# Side-chain replacements in a nanobody against a Pseudomonas DUF2513 domain-containing protein

Target, a DUF2513 domain-containing protein from Pseudomonas: MVRDKNFAKSILQFVEMHDQSRGVNTDMAKLALINYPAMGDSFNYHLDLLVGGGYLRREFTADHAQSFLLLTWTGHDLLETL

Starting nanobody (VHH), numbered sequentially along the chain: QVQLQESGGGSVQAGGSLRLSCVASGSILRTFYMDWYRQAPGKQRELVAGINIVGYAIYGDFVKGRFTISRDNAKNTVYLQMDSLKPEDTAVYYCAARVLLSGGRVEDYWGHGTQVTVSS

Co-folded model of the target and the binder:
């Protein structure tokens, strides 16, 4: 997998634009950003990079059935440079 | 309910250009992604270009920079600028979209298609 900065930006933009009180549902972000089933691996790859880098925070529900994405302070800063 | 309506198809000489449009109408909260597919007689339907809600675009390998996809989220409209057209581009072009409905459901829709014919 190769890092695509433009796709990573699209994830950050989506989270910023659609943030609710609990963040953005990860499955909904996937549905909105992936045109093509083969891109599912690319989404997971970029999400892991953004969370691991501290640009997004991922929070699971108590039953682990769903997760939500929150844009961090540094995630906002990164989005402003992209 | 949601309907996708393509327009802008027609006949053109090789080397020419066409601009396709597709409008999604109905009880729509968001248009997540909008894509263009094509199908020539005797061939499988293939992805031409796709664009997600934030403007990230993908293209089929055969496009090679000749086509450009864009969208206007306020109008729920996707465009395909097709330049340097070849006879091999002759096909029916279909709009497809993933839509978040006003009731919260996510559904996929297809248009009826518009014919593009490129003459030698």

All structures here, and all effects on binding inferred from them, are computed rather than measured.

## CDR2 and neighboring loop positions

Step 1 changes the nanobody from G to T at position 50 (CDR2) and R to F at position 98 (CDR3). G50 grazes target N35, and R98 rests against target L31. The modelled interaction gets much weaker. No reliable pose emerges, so the new contacts are unknown; threonine may crowd a tight spot, or phenylalanine may substitute poorly for a flexible, polar arginine.

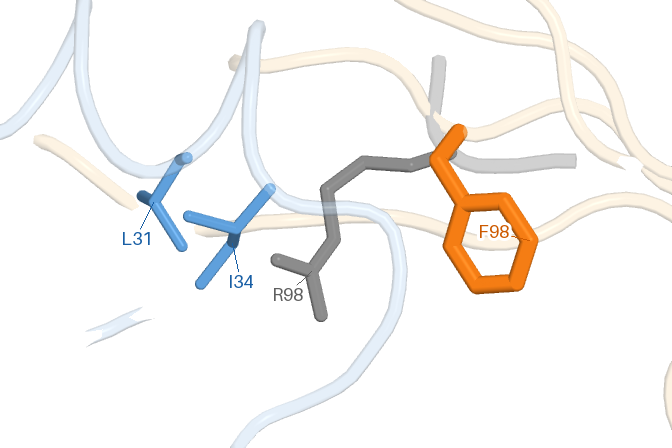
R to F at position 98 beside target L31 and I34, with the old side chain gray, the new one orange and target residues blue. Throughout, dashed lines are the polar contacts of just the one model drawn; the description keeps to bonds found in a majority of the models.

Step 2 makes two CDR2 replacements, Y to N at position 56 and I to Y at position 58. Y56 hydrogen-bonds to target D4 and lies against D4, N6, F7 and M39, while I58 only brushes target N35 and M39. The variant is a poorer predicted binder. Its placement is uncertain, but asparagine probably cannot cover the surface that the tyrosine ring does.

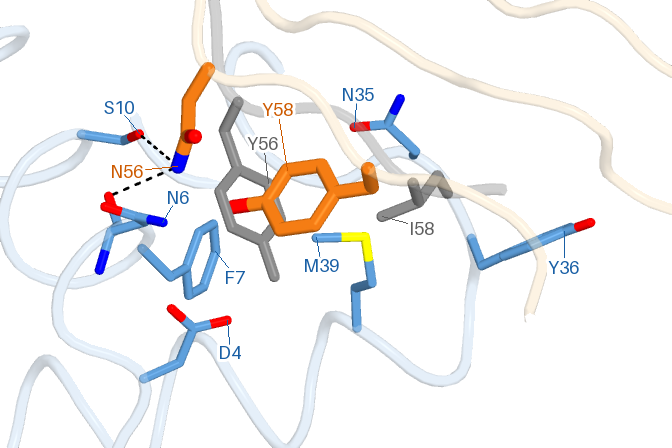
Y to N at position 56 and I to Y at position 58, near target D4, N6, F7, N35 and M39.

Step 3 pairs I to S at position 51, a CDR2 residue without lasting target contact, with Y to I at position 56, the partner of target D4, N6, F7 and M39. It comes out behind in the prediction, with no dependable pose. Isoleucine cannot hydrogen-bond to D4, and serine might loosen the nanobody's own packing.

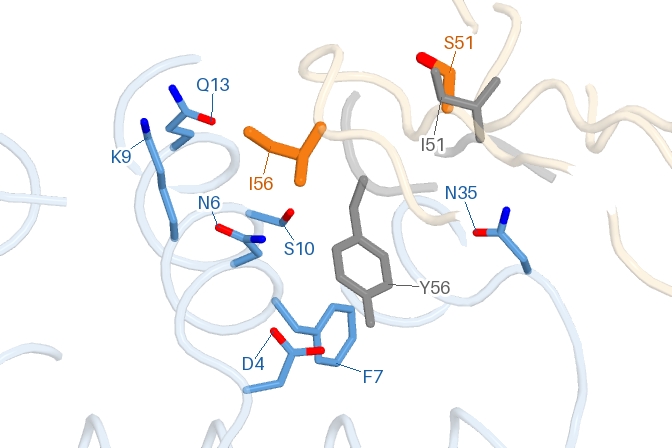
Y to I at position 56 and I to S at position 51, with target D4, N6, F7, S10 and N35.

Step 4 introduces Y to K at position 33 (CDR1) and R to S at position 98. The tyrosine lies on target I34 and N35, the arginine on target L31. This design is predicted to bind worse. The complex is too uncertain to read, though lysine's charge may be unwelcome beside I34, and serine is probably too short to reach L31.

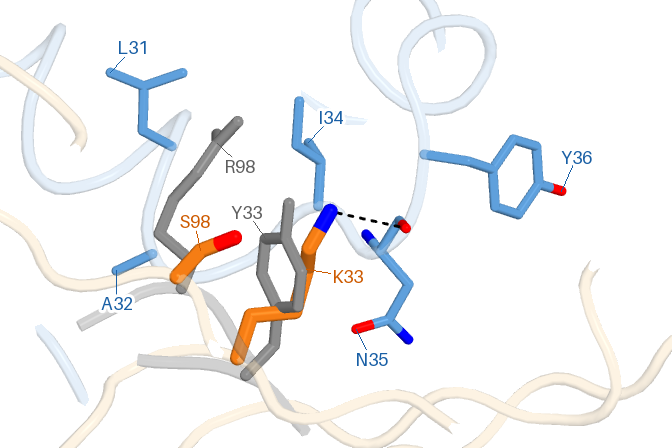
Y to K at position 33 and R to S at position 98, near target L31, I34 and N35.

## Contacts with target L33 and the N-terminal segment

Step 5 combines R to N at position 30 (CDR1) with N to M at position 52 (CDR2). R30 touches and hydrogen-bonds to target H18; N52 sits against target L33 and hydrogen-bonds to its backbone. The pair is predicted to be highly damaging. No convincing pose remains, plausibly because methionine cannot supply that backbone bond, although position 30 may contribute.

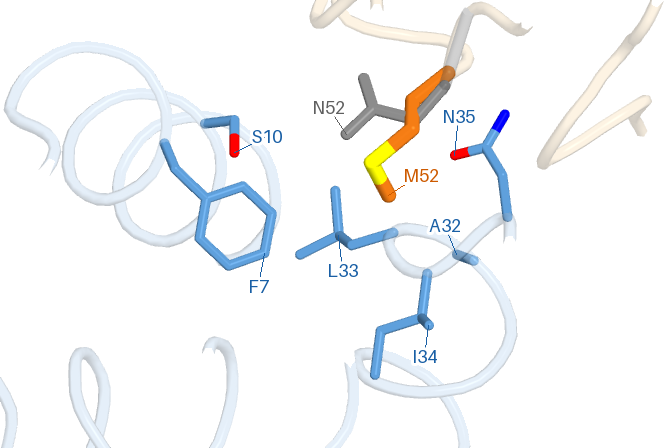
N to M at position 52, laid onto the parent's pose near target A32, L33, I34 and N35.

Step 6 takes N to F at position 52, the partner of the target L33 backbone, and I to L at position 53, which leans on target F14. The result is a far poorer predicted binder with no settled position on the target. A bulky nonpolar ring in place of a small amide is the more obvious suspect, but leucine's different branching could also matter.

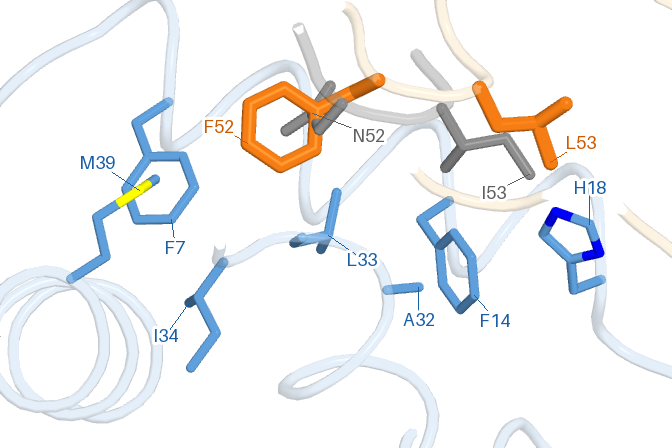
N to F at position 52 and I to L at position 53, with target F7, F14, A32 and L33.

Step 7 applies F to R at position 32 (CDR1) and N to H at position 52. F32 covers target M28, L31 and A32, and N52 bonds to the target L33 backbone. The variant falls far behind in the prediction and cannot be placed with confidence. Arginine would bring charge to a nonpolar patch, while histidine, though polar, may have the wrong shape for the bond.

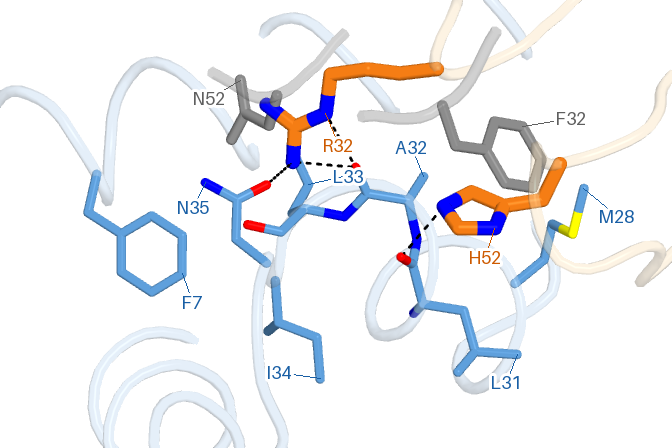
F to R at position 32 and N to H at position 52, near target M28, L31, A32 and L33.

In step 8 the replacements are N to R at position 52 and Y to H at position 56, whose parent residues hydrogen-bond to target L33 and D4, respectively. The modelled interaction weakens sharply, and the pose is unresolved. Both newcomers can form hydrogen bonds, which suggests that reach and geometry count as well as polarity.

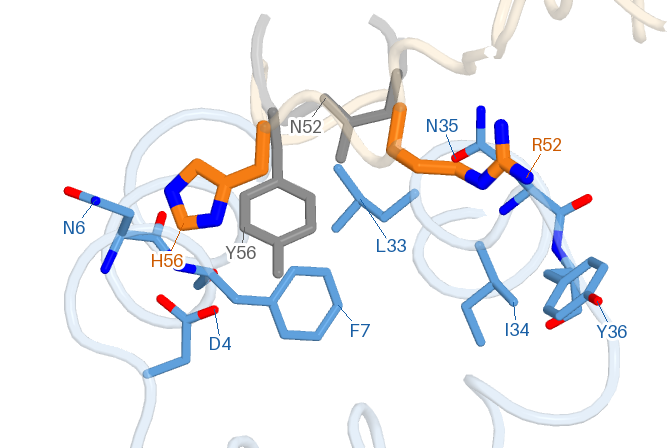
Y to H at position 56 and N to R at position 52, laid onto the parent's pose near target D4, F7 and L33.

Step 9 returns to Y to I at position 56, now with R to I at position 98. The tyrosine spans target D4, N6, F7 and M39, and the arginine meets target L31. The design is predicted to bind much worse. There is no trustworthy pose, but two short, branched side chains may well fail to reach these surfaces. The starting nanobody remains the parent.

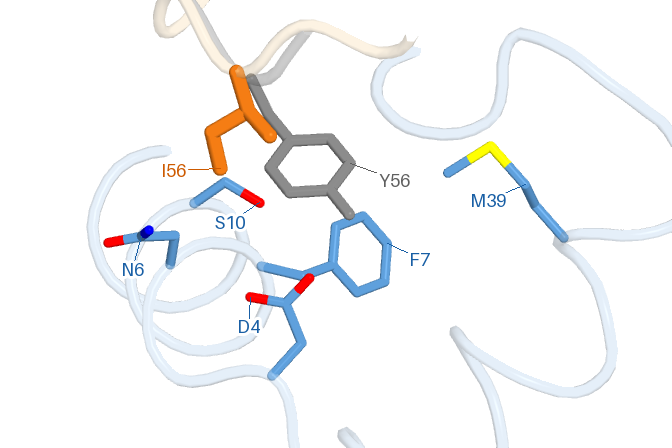
Y to I at position 56, laid onto the parent's pose beside target D4, N6, F7 and M39.

## CDR1 and CDR3 around target H18 and residues 28 to 35

Step 10 is a single replacement, R to E at position 30, where arginine contacts and hydrogen-bonds to target H18. The modelled interaction gets stronger, and this design becomes the parent. E30 keeps both kinds of contact with H18, so the contacts alone do not explain the gain. A carboxylate may be the better partner because histidine can donate a hydrogen bond and sometimes carries positive charge.

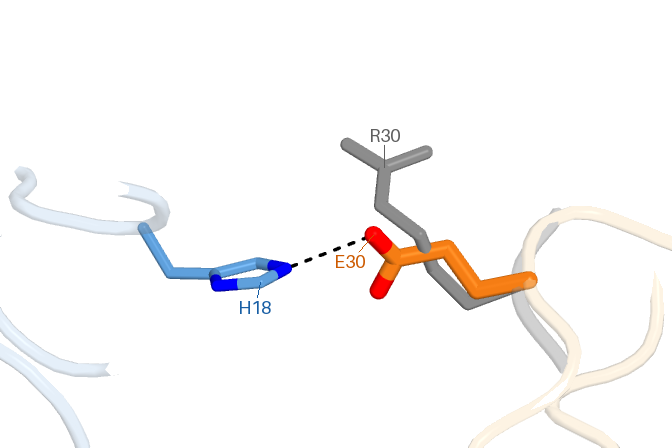
R to E at position 30, next to target H18.

Step 11 makes D to E at position 35 (CDR1) and V to K at position 106 (CDR3). Nanobody D35 hydrogen-bonds to target N35, and V106 rests on target M28. The variant comes out behind in the prediction and is dropped. E35 keeps the bond and presses against N35, and K106 reaches both M28 and L31. However, nanobody I58 loses target M39 and R98 loses target L31, so the longer side chains may displace their neighbors.

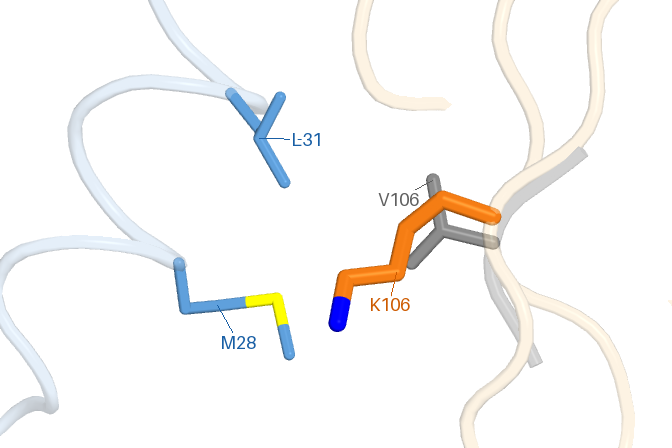
V to K at position 106, beside target M28 and L31.

Step 12 brings Y to P at position 33 and G to L at position 55 (CDR2). Y33 lies against target I34 and N35, whereas G55 has no consistent target contact. This is a much better predicted binder, and both replacements are carried forward. P33 touches target A32 as well as I34 and N35, while L55 makes no lasting contact. Nanobody R98 gains hydrogen bonds to the backbone of target L31 and I34, and V106 gains contact with L31. Compact proline may leave room for the arginine or stiffen CDR1, but its effect cannot be separated from that of L55.

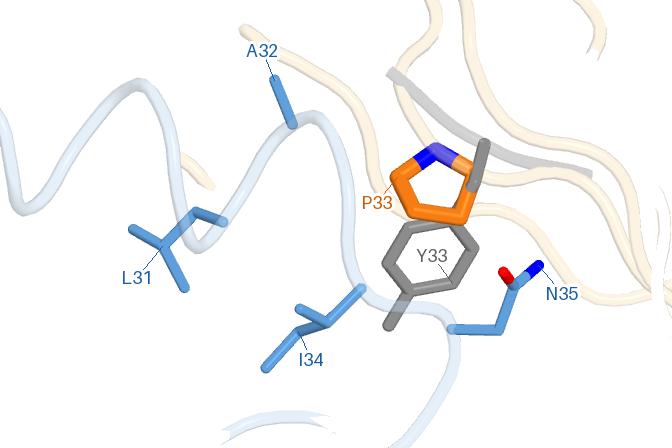
Y to P at position 33, with target L31, A32, I34 and N35.

Step 13 changes V to I at position 99, a CDR3 residue with no persistent target contact. The replacement is predicted to be tolerated, with essentially no change, and the parent stays. I99 also makes no lasting contact, which probably explains the indifference. Nanobody F32 picks up target L31 and I53 picks up target A32, to no evident benefit.

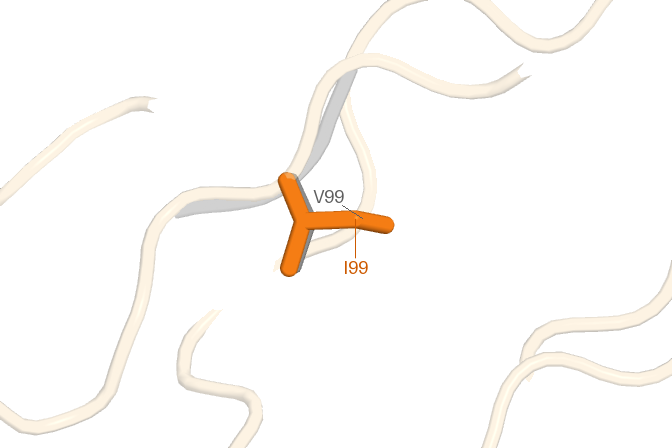
V to I at position 99, with no target residue close enough to be drawn.

## The target backbone from L31 to I34 and flanking surfaces

Step 14 joins N to G at position 52 with R to M at position 98. N52 bonds to the backbone of target L33; R98 now bonds to that of target L31 and I34 and also rests on L31. The combination is predicted to be severely damaging. No credible pose is found, probably because neither replacement has a side chain able to make these bonds.

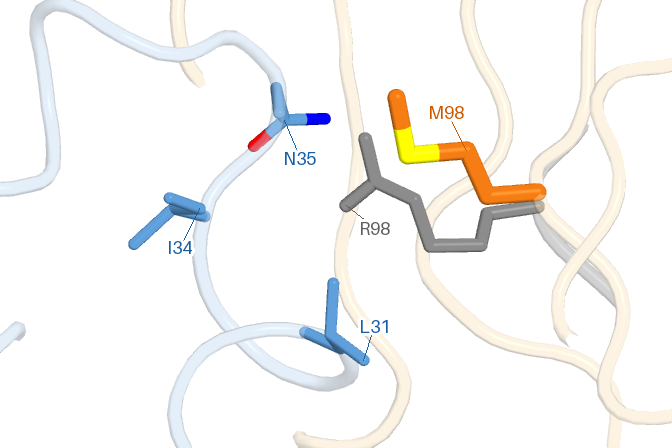
R to M at position 98, laid onto the parent's pose near target L31, I34 and N35.

Step 15 makes F to M at position 32 and Y to F at position 56. In this parent, F32 contacts target M28 and A32, while Y56 lies on target D4, N6 and F7 and hydrogen-bonds to D4. The design is predicted to bind worse. M32 retains only A32, and F56 keeps its three neighbors but lacks the hydroxyl for the D4 bond. Either loss could be responsible.

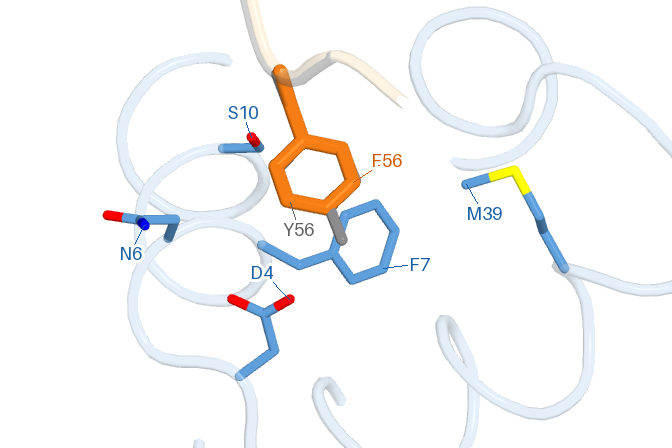
Y to F at position 56, among target D4, N6, F7, S10 and M39.

Step 16 alters adjacent residues, F to Y at position 32 and P to Q at position 33. F32 touches target M28 and A32, and P33 touches target A32, I34 and N35. The modelled interaction becomes far weaker. Y32 keeps the same partners; Q33 loses A32 but stays on I34 and N35 and gains a hydrogen bond to the I34 backbone. That bond may not make up for proline's shape, or the tyrosine hydroxyl may be poorly accommodated.

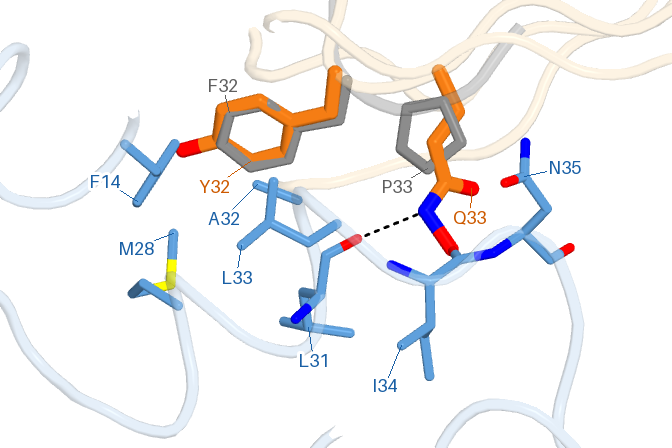
P to Q at position 33 and F to Y at position 32, near target M28, A32, I34 and N35.

Step 17 changes only I to H at position 51, where isoleucine just skims target N35. The variant comes out well behind in the prediction. H51 is equally peripheral, but its surroundings shift: nanobody P33 loses target I34, and I58 loses target M39. Meanwhile nanobody F32 reaches target L31, N52 hydrogen-bonds to target S10, and the I53 backbone bonds to that of target A32. These gains do not compensate, perhaps because isoleucine supports the shape of CDR2 from within.

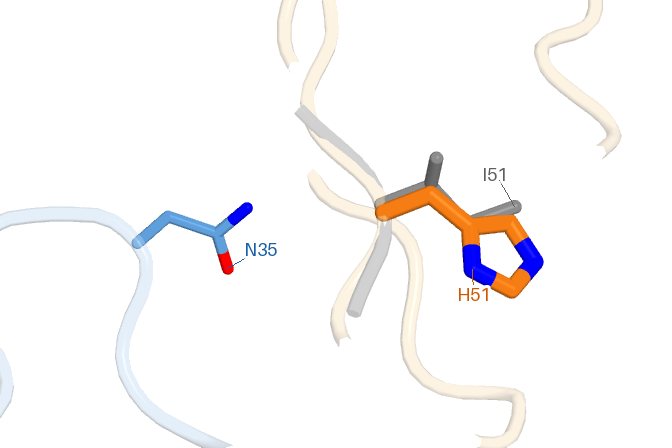
I to H at position 51, near target N35.

Step 18 combines G to R at position 50 with R to K at position 98. G50 has only a glancing contact with target N35, while R98 lies on target L31 and bonds to the L31 and I34 backbone. It is a much poorer predicted binder, without a well-defined pose. Lysine keeps the charge but may not bridge two backbone sites as a guanidinium group can, and arginine may not fit at position 50.

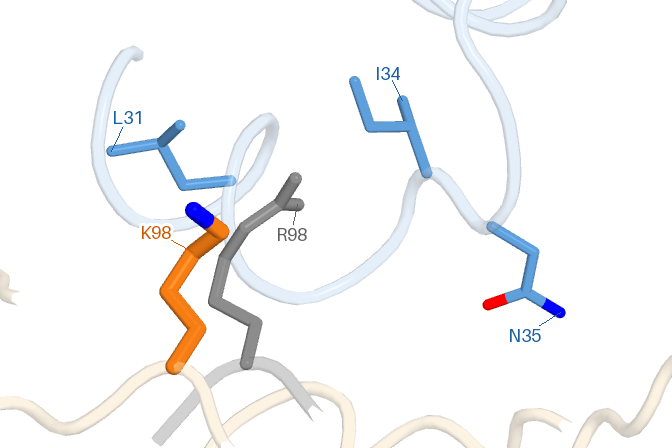
R to K at position 98, with target L31, I34 and N35.

Step 19 makes T to V at position 31 and F to W at position 32. Nanobody T31 has no regular target contact, and F32 rests on target M28 and A32. The pair is predicted to be advantageous and is kept. W32 covers M28, L31 and A32, although nanobody V106 gives up target L31, and V31 makes no steady contact. The larger ring probably fills the nonpolar patch more fully, but valine could contribute indirectly.

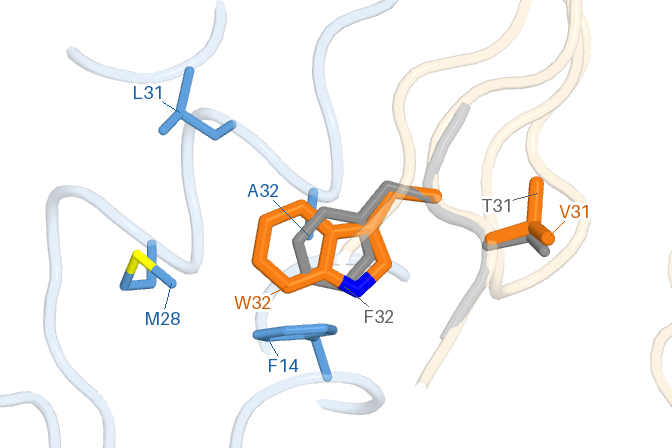
F to W at position 32 and T to V at position 31, near target F14, M28, L31 and A32.

## The resulting interface

The design from step 19 is the best overall, with E30, V31, W32, P33 and L55 in place of the starting residues. It is predicted to bind far better than the starting nanobody, and its interface is modelled with confidence.

Final nanobody: QVQLQESGGGSVQAGGSLRLSCVASGSILEVWPMDWYRQAPGKQRELVAGINIVLYAIYGDFVKGRFTISRDNAKNTVYLQMDSLKPEDTAVYYCAARVLLSGGRVEDYWGHGTQVTVSS

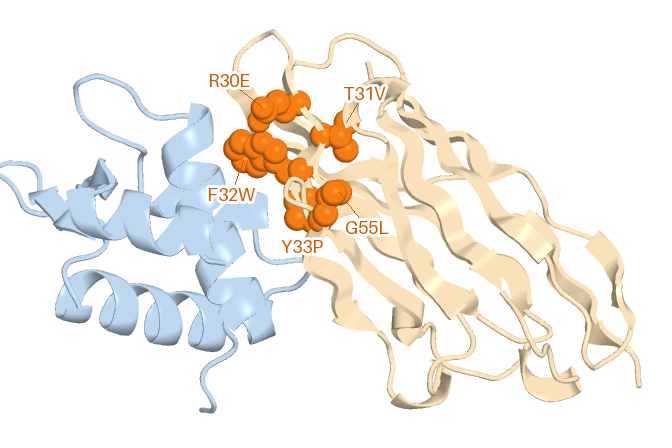
The final complex, with the target pale blue, the nanobody pale orange and side chains that differ from the start as orange spheres.

The predictions favor a binder that holds the target's L31 to N35 stretch through both backbone hydrogen bonds and close packing. Nanobody N52 supplies a small amide for the L33 backbone, R98 bridges the L31 and I34 backbone, and D35 bonds to N35. A large, mostly nonpolar ring at position 32 suits target M28, L31 and A32, with compact proline beside it at position 33.

On the flanks, the predictions favor glutamate over arginine at position 30, facing target H18, and tyrosine at position 56, offering a ring to target N6 and F7 and a hydroxyl to D4. Aliphatic nanobody residues complete the surface: I53 on target F14, V54 on S10 and Q13, I58 on N35, Y36 and M39, and framework L47 on Y36.

The modelled results argue against replacing nanobody N52, Y56 or R98, or enlarging G50, although each was only changed alongside another residue. Histidine at position 51 is disfavored on its own, so even a residue with little target contact may need to keep its hydrophobic side chain.